Side-chain changes in a nanobody modelled against Sarcocystatin-A

The starting design was a nanobody (VHH) that sat across helix, strand and loop residues of its target, Sarcocystatin-A, using all three CDR loops and part of its framework.

Target: MKYVLILCVITLATVAYAQPQCVGCPSEVKGDKLKQSEETLNKSLSKLAAGDGPTYKLVKINSATTQVVSGSKDVINADLKDENDKTKTCDITIWSQPWLENGIEVTFNCPGEPKVVKKHSA

Starting design: EVQLVESGGGLVQPGRSLTLSCAASGFSTDNALMGWYRQAPGKQRELVAAIRYDLTDYADSVKGRFTISRDNAKNSIYLQMNSLRPEDTALYYCAAYDFVYSSEMYWGQGTQVTVSS

The predicted pose of the binder on its target:
């Protein structure tokens, strides 16, 4: 009589679905939702250009994440064009707390430059 | 015309549950930042829970007791409030923000929740 140590291979085939159950954690934006990230960024760029600056035009979005944490926080990697027609790749964070006065906070983090933080109204 | 209509408020005893509903019209909730806010007498309005896409956030005071959800077919959001406490007594507002078209925060009229013995 042979003892086989039957490790009941507990089928861990139920890999917990990689559903983002982390409340408030960033989630990668894909597909059609990336167009929403583009529109969100363009709106903020337009408002800042009409106000205190900076003045940038969007060339293209490279990637984005969205997070719901005391509002919505979008982190967008994008190519921007400045007033001198120079293109640079920046990380732009848009933290939208639209119930607050001037509750849209835009942070430009461009390589080799100081971080720029601006606010505008919803 | 954008409208947000809350319902489900009322007077309940501590430890009981209540479900708030917010029906939206005039926009799709799919891409909006939607949420529940509350204002107790003499206090500032505070965020209770928010949802955008499938992403959620909660105020620390309600984590584990309240759950926000969305039903796209009904263009509605809900707040399931469990283990209610007297400090949850407030006027509860549904609110929505559309990032693209309106750039405005839309508010419902509010529904009163009162938790008292």
């Amino acid at each position: 009589m042979k003892y086989v140590l039957i490790l009941c291979v507990i089928t861990l085939a139920t890999v917990a679905y990689a559903q983002p159950q982390c409340v408030g954690c960033p989630s990668e934006v894909k597909g059609d939702k990336l167009k929403q990230s583009e529109e969100t960024l363009n709106k903020s760029l337009s408002k800042l250009a009409a106000g205190d600056g900076p003045t940038y035009k969007l060339v293209k979005i490279n990637s984005a994440t969205t997070q719901v944490v005391s509002g919505s926080k979008d982190v967008i990697n994008a190519d921007l064009k400045d007033e001198n027609d120079k293109t640079k790749t920046c990380d732009i964070t848009i933290w939208s707390q639209p119930w607050l006065e001037n509750g849209i906070e835009v942070t430009f983090n461009c390589p080799g430059e100081p971080k720029v933080v601006k606010k505008h109204s919803a | 015309e954008v409208q947000l209509v809350e319902s489900g408020g009322g007077l309940v005893q501590p430890g009981r549950s209540l479900t708030l509903s917010c029906a939206a019209s005039g926009f799709s909730t799919d891409n909006a930042l939607m949420g529940w806010y509350r204002q107790a007498p003499g206090k500032q309005r505070e965020l209770v829970a928010a949802i955008r896409y499938d992403l959620t956030d909660y105020a620390d005071s309600v984590k584990g007791r309240f759950t926000i959800s969305r039903d796209n077919a009904k263009n509605s959001i809900y707040l399931q409030m469990n283990s209610l406490r007297p400090e949850d007594t407030a006027l509860y507002y549904c609110a929505a923000y559309d990032f693209v078209y309106s750039s405005e925060m839309y508010w419902g009229q509010g529904t009163q929740v009162t938790v008292s013995s």

Residues are numbered sequentially along each chain, not by an antibody scheme. CDR2 lay against target T66 and V68, and its R52 formed a salt bridge with target D74. CDR3 reached from the helix bearing target E39 and K43 to the loop bearing target P98 and W99, while CDR1 touched target Q36 and G71. All structures and binding effects were computed, and no binder was made or assayed. Each design was built from and compared with the best one so far, called the reference.

Should V100Y+S102Q+M105W be adopted, the target was predicted to be held more weakly. In CDR3, V100 had packed against target E39 and made a backbone hydrogen bond to K43, whereas the tyrosine lay against target Q36. Binder F99 also lost its backbone bond to K43. Binder Q102 made no lasting contact, and W105 retained the packing on target P98 and W99. A looser hold on the helix may have been responsible.

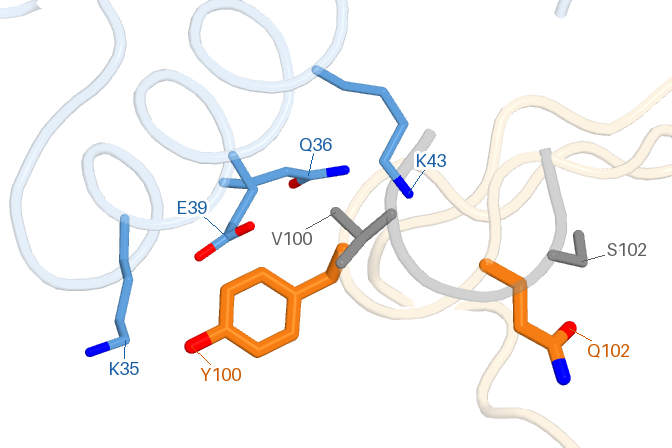
V100Y+S102Q near target Q36, E39 and K43, with old side chains in gray, new ones in orange and target residues in blue. Here and below, any dashes link polar atoms that lie close in one sampled model; the description keeps to bonds found in a majority of the models.

With F99L, predicted affinity rose sharply, and this design became the reference. The CDR3 phenylalanine had rested on target strand residues S72 and S96. Leucine kept S72 and the backbone bond to target K43, but exchanged S96 for T40 on the helix. Binder R52 and Y97 gained hydrogen bonds to target T66 and K43, respectively, although binder L33 lost some packing. The smaller, branched side chain probably fitted better between helix and strand.

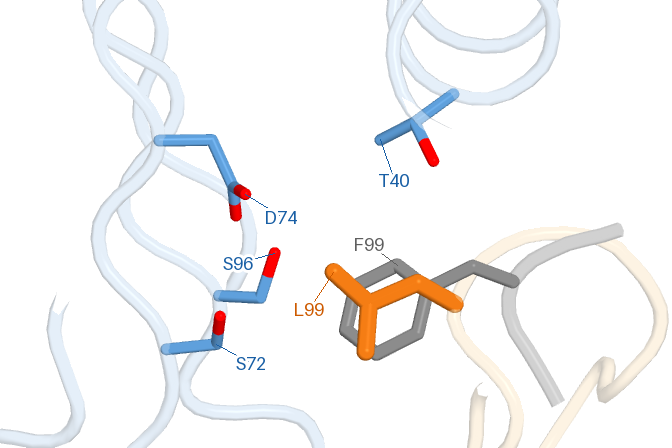
F99L beside target T40, S72, D74 and S96.

The binder bearing T29S+L99F+V100T was expected to stick less well than the reference. Phenylalanine again touched target S96 in place of T40, the backbone bond to target K43 disappeared, and binder T100 only grazed target E39. The newly gained hydrogen bonds of binder R52 and Y97 were also lost. Position 29 in CDR1 had no stable contact either way, which suggested that the cost lay in CDR3.

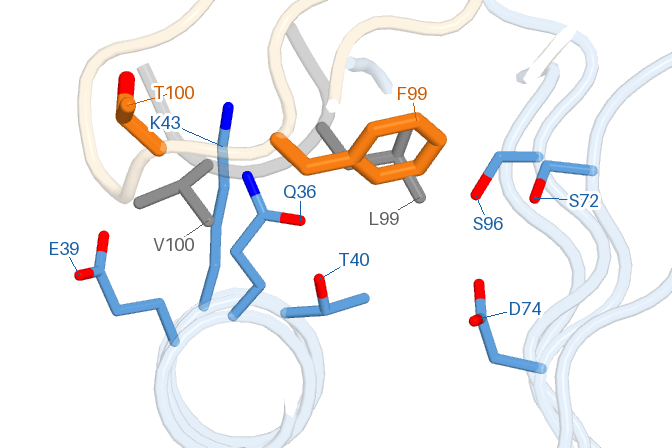
L99F+V100T with target E39, T40, K43, S72 and S96.

For Y101G, modelled binding deteriorated greatly. The CDR3 tyrosine had only brushed target E39, and glycine gained a backbone hydrogen bond to target K43. However, binder Y97 lost its own bond to K43, and L99 came away from target S72. Because glycine makes a backbone more flexible, the tyrosine may have mattered mainly for the shape of the loop.

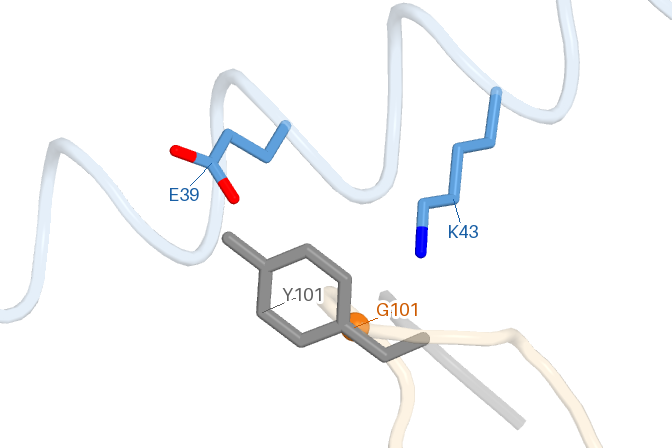
Y101G near target E39 and K43.

In the predictions, M105I+Y106V appeared to compromise binding. Isoleucine met target P98 and W99 as methionine had, and neighbouring CDR3 position 106 made no lasting contact before or after. The contacts did not explain the decline, although a flexible methionine may follow those rings more closely than a branched isoleucine.

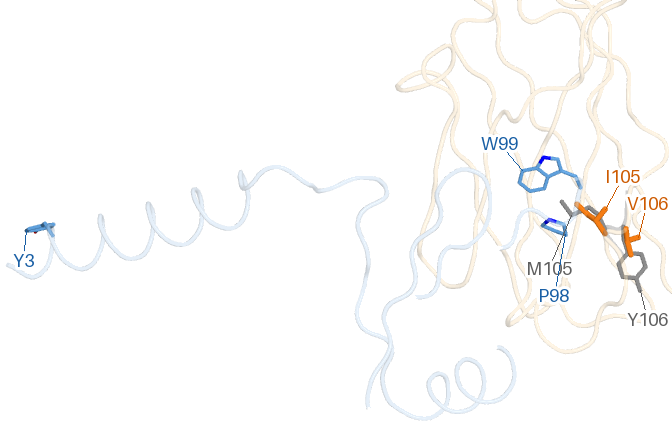
M105I+Y106V with target Y3, P98 and W99.

Were V100Y adopted alone, the target was expected to be held far more weakly. The tyrosine kept the valine's contact with target E39 and added packing on Q36 and a backbone bond to K43, yet binder L99 lost target S72. The bulky ring may have gained its contacts on the helix at the expense of its neighbour's fit.

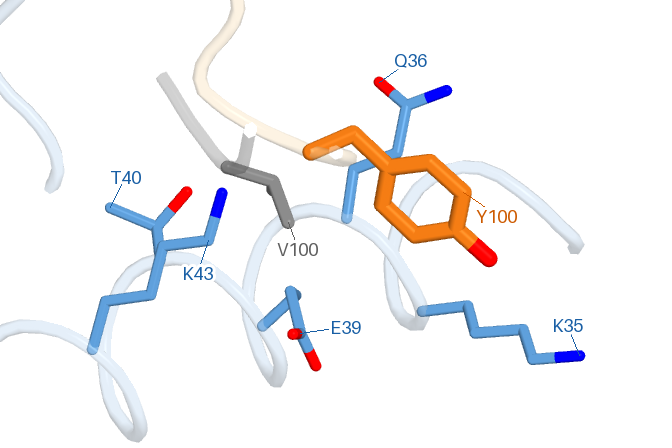
V100Y beside target Q36, E39, T40 and K43.

With L99F+S103T, computed affinity fell. Phenylalanine gave up target T40 and the backbone bond to K43 while regaining S96, and binder R52 lost its hydrogen bond to target T66. Serine and threonine at CDR3 position 103 both only skimmed target A122, so the contacts pointed to position 99 as the likelier cause.

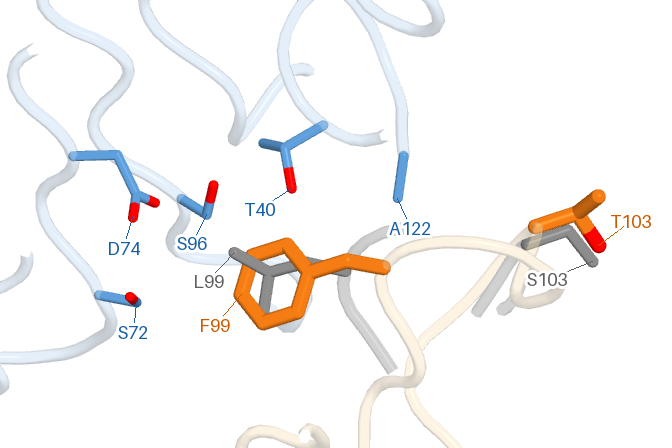
L99F+S103T with target T40, S72, S96 and A122.

The binder carrying Y53D+V100S was predicted to stick far worse than the reference. In CDR2, Y53 had lain against target K33 and T66; aspartate formed a salt bridge with K33 but left T66. Binder S100 scarcely reached target E39, the pose shifted, and binder N31 lost its packing on target Q36. A new charge pair apparently could not make up for the packing surrendered in both loops.

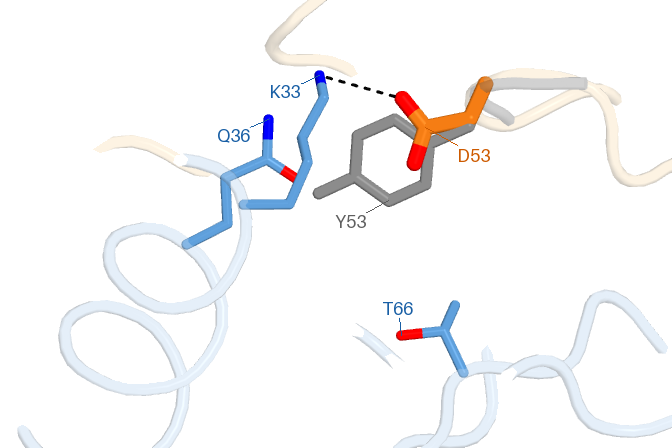
Y53D near target K33, Q36 and T66.

For L55H+Y58R, predicted binding deteriorated severely. In the reference CDR2, L55 had nestled among target S27, T66 and V68, while Y58 lightly touched target V23. The new design could not be placed reliably, so its contacts were unknown. More polar side chains may have suited these valine-bearing surfaces poorly, but neither change was isolated.

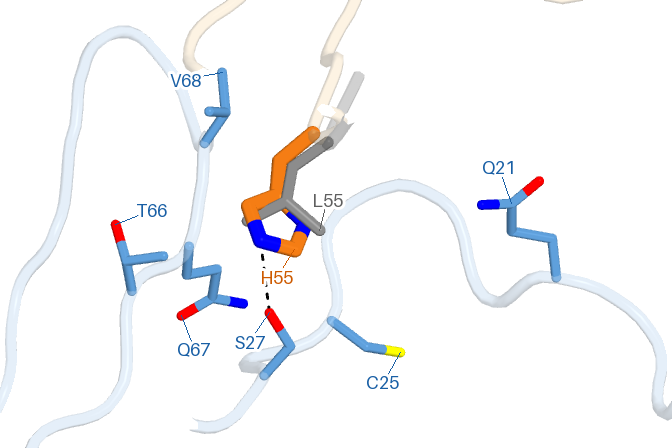
L55H with target S27, T66, Q67 and V68.

As modelled, L55A+L99F+V100T appeared to compromise binding badly. Alanine reached only target V68, leaving S27 and T66. Binder F99 touched target T40 this time but lacked the backbone bond to K43, and T100 hardly met target E39. The shortened CDR2 side chain plausibly added to the cost of the CDR3 changes.

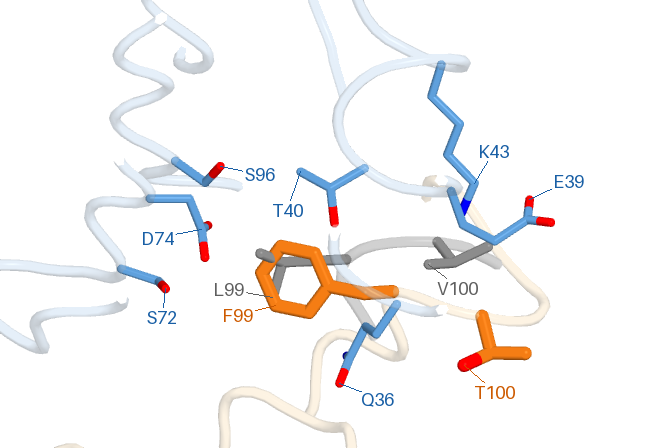
L99F+V100T beside target E39, T40, K43, S72 and S96.

Should T56Y+L99A+S103M be adopted, the predicted hold on the target would be much weaker. CDR2 position 56 kept its bond to target G24, which involved only backbone atoms. Binder A99 made a backbone bond to target T40 but lost the leucine's packing, while M103 settled against target K43 and K47. The pose moved, and binder R52 lost its hydrogen bonds to target T66 and S72. Alanine may have been too small for the space that leucine had filled.

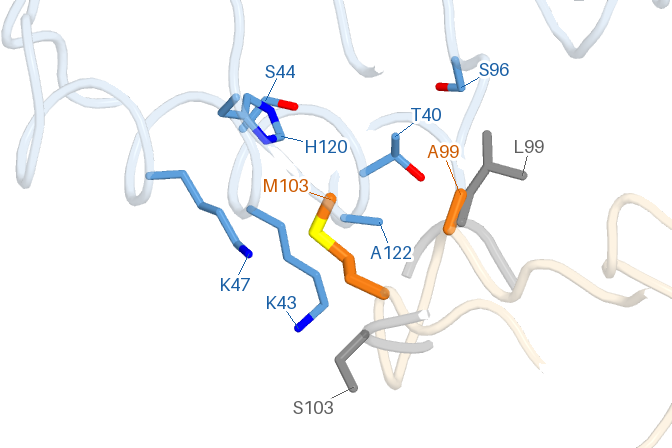
L99A+S103M with target T40, K43, K47 and A122.

With L99F+V100T+S103D, modelled affinity fell. Binder T100 gained a hydrogen bond to target E39, and D103 formed a salt bridge with target K47. As in the other returns to phenylalanine, however, position 99 lost its backbone bond to target K43, and binder R52 its bond to target T66. Polar contacts must compete with water, which may be why the new ones did not compensate.

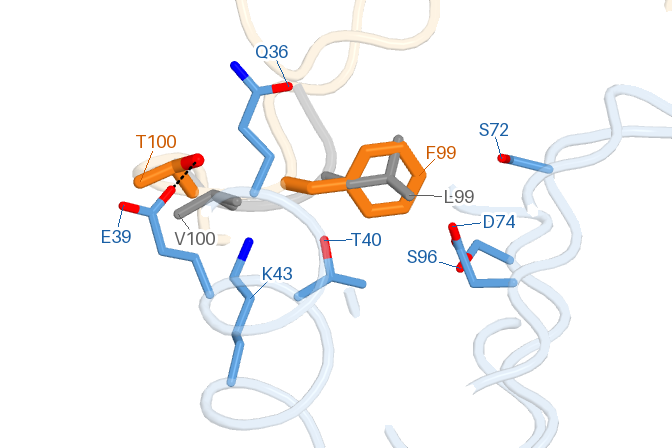
L99F+V100T near target E39, T40, K43, S72 and S96.

The binder bearing L55N+Y106K was predicted to stick better than the reference, and both changes were carried forward. Asparagine stayed against target V68 and replaced the leucine's packing on S27 and T66 with a hydrogen bond to S27, a natural pairing of amide and hydroxyl. Binder K106, like the tyrosine, had no persistent target contact. The gain could not be assigned to either change alone.

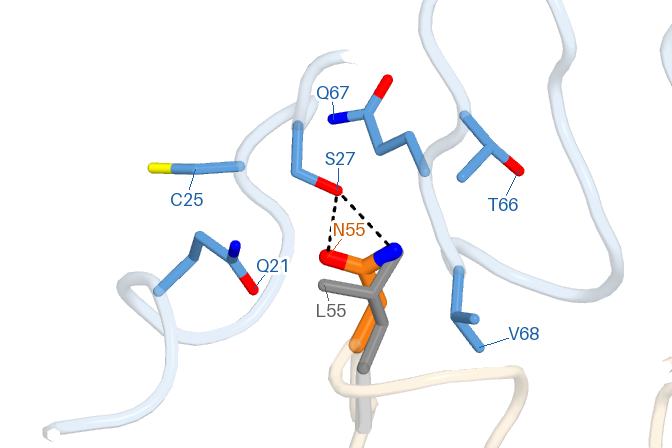
L55N beside target S27, T66, Q67 and V68.

For Y101K+E104F, computed binding deteriorated steeply. These CDR3 residues had made only glancing contact with target E39 and A122, respectively, and no dependable pose emerged for their replacements. The changes made the loop more positive and may have altered its conformation, but there were no new contacts from which to judge.

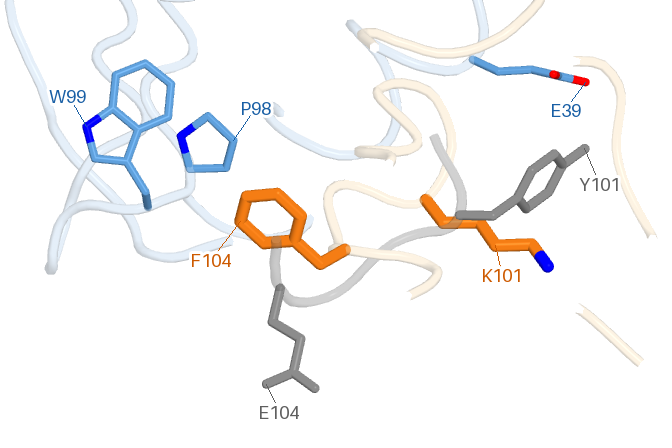
Y101K+E104F with target E39, P98 and W99.

In the predictions, S103T alone appeared to be about neutral, and the reference was retained. Threonine, like serine, was only marginally in touch with target A122, while binder L33 lost its packing on target S72. An extra methyl group seemed to be tolerated here, supporting the inference that phenylalanine had caused the decline in L99F+S103T.

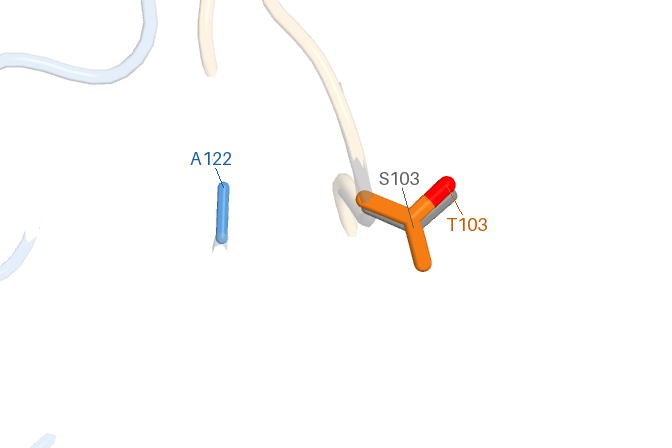
S103T near target A122.

Were T29I+N55L+S103T adopted, the target was expected to be held more tightly, and this design became the reference. Leucine gave up the hydrogen bond to target S27 and again packed across S27, T66 and V68. Binder I29 had no stable contact, and T103 only brushed target A122. Since designs exchanging leucine and asparagine had improved in both directions, the accompanying changes may have contributed in ways the contacts did not reveal.

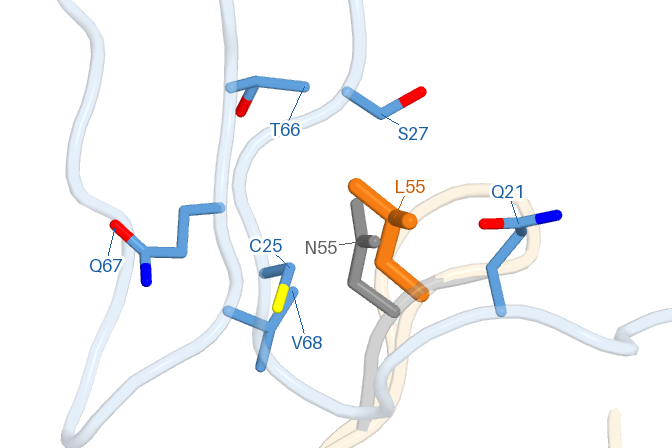
N55L with target S27, T66, Q67 and V68.

With T56W+M105F, predicted affinity fell sharply. In the reference, T56 of CDR2 had only skimmed target V23, G24 and V68, while M105 of CDR3 lay against target P98 and W99. The new design's position on the target was too uncertain to assign contacts. Tryptophan may have been too bulky for its site, or a rigid ring less accommodating than methionine, but neither change was tried alone.

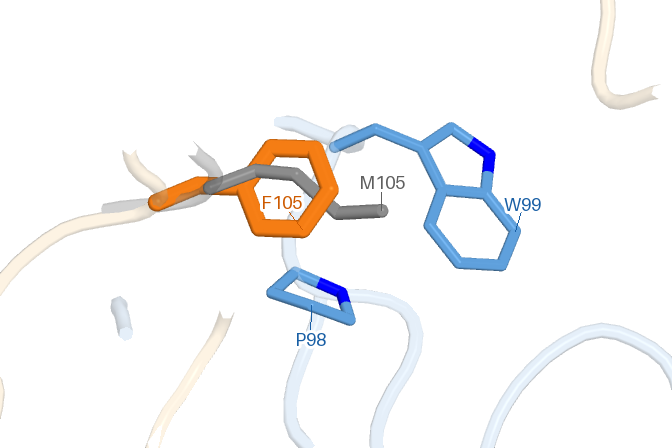
M105F beside target P98 and W99.

The best design overall was the reference established by T29I+N55L+S103T. It differed from the start by T29I+F99L+S103T+Y106K and was predicted to bind far better, with a confidently modelled interface.

Final design: EVQLVESGGGLVQPGRSLTLSCAASGFSIDNALMGWYRQAPGKQRELVAAIRYDLTDYADSVKGRFTISRDNAKNSIYLQMNSLRPEDTALYYCAAYDLVYSTEMKWGQGTQVTVSS

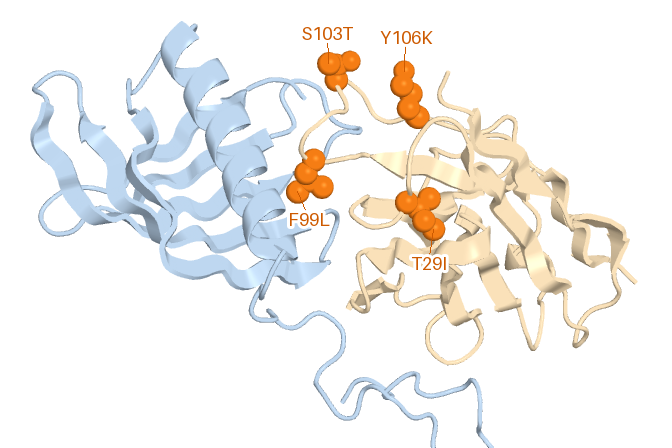
The whole final complex, with the target in pale blue, the binder in pale orange and the side chains that differ from the start as orange spheres.

Against this target, the predictions most clearly favored a medium-sized aliphatic side chain at binder position 99, where leucine lay between target T40 and S72. Every design with phenylalanine or alanine there fared worse than its leucine counterpart. Elsewhere in CDR3, they favored a compact valine at 100 against target E39, tyrosine at 101, and methionine at 105 against target P98 and W99. In CDR2, they favored tyrosine at 53 against target K33 and T66, and leucine or asparagine at 55, reaching both target S27 and V68. The evidence for positions 53, 55 and 105 came only from combined changes.

Several binder residues that were never varied also carried the final interface: R52 paired with target D74, D57 bonded to the backbone of target S70, Y97 bonded to target K43, and framework Y37 rested on target W99. Binder positions 29, 103 and 106 had room for variation. The predictions disfavored a bulky ring at 100, glycine at 101, and combinations that placed an aromatic residue at 56 or 105. They also disfavored designs that cut the packing side chains back to aspartate at 53 or alanine at 55 or 99, even where a new salt bridge or hydrogen bond appeared in return.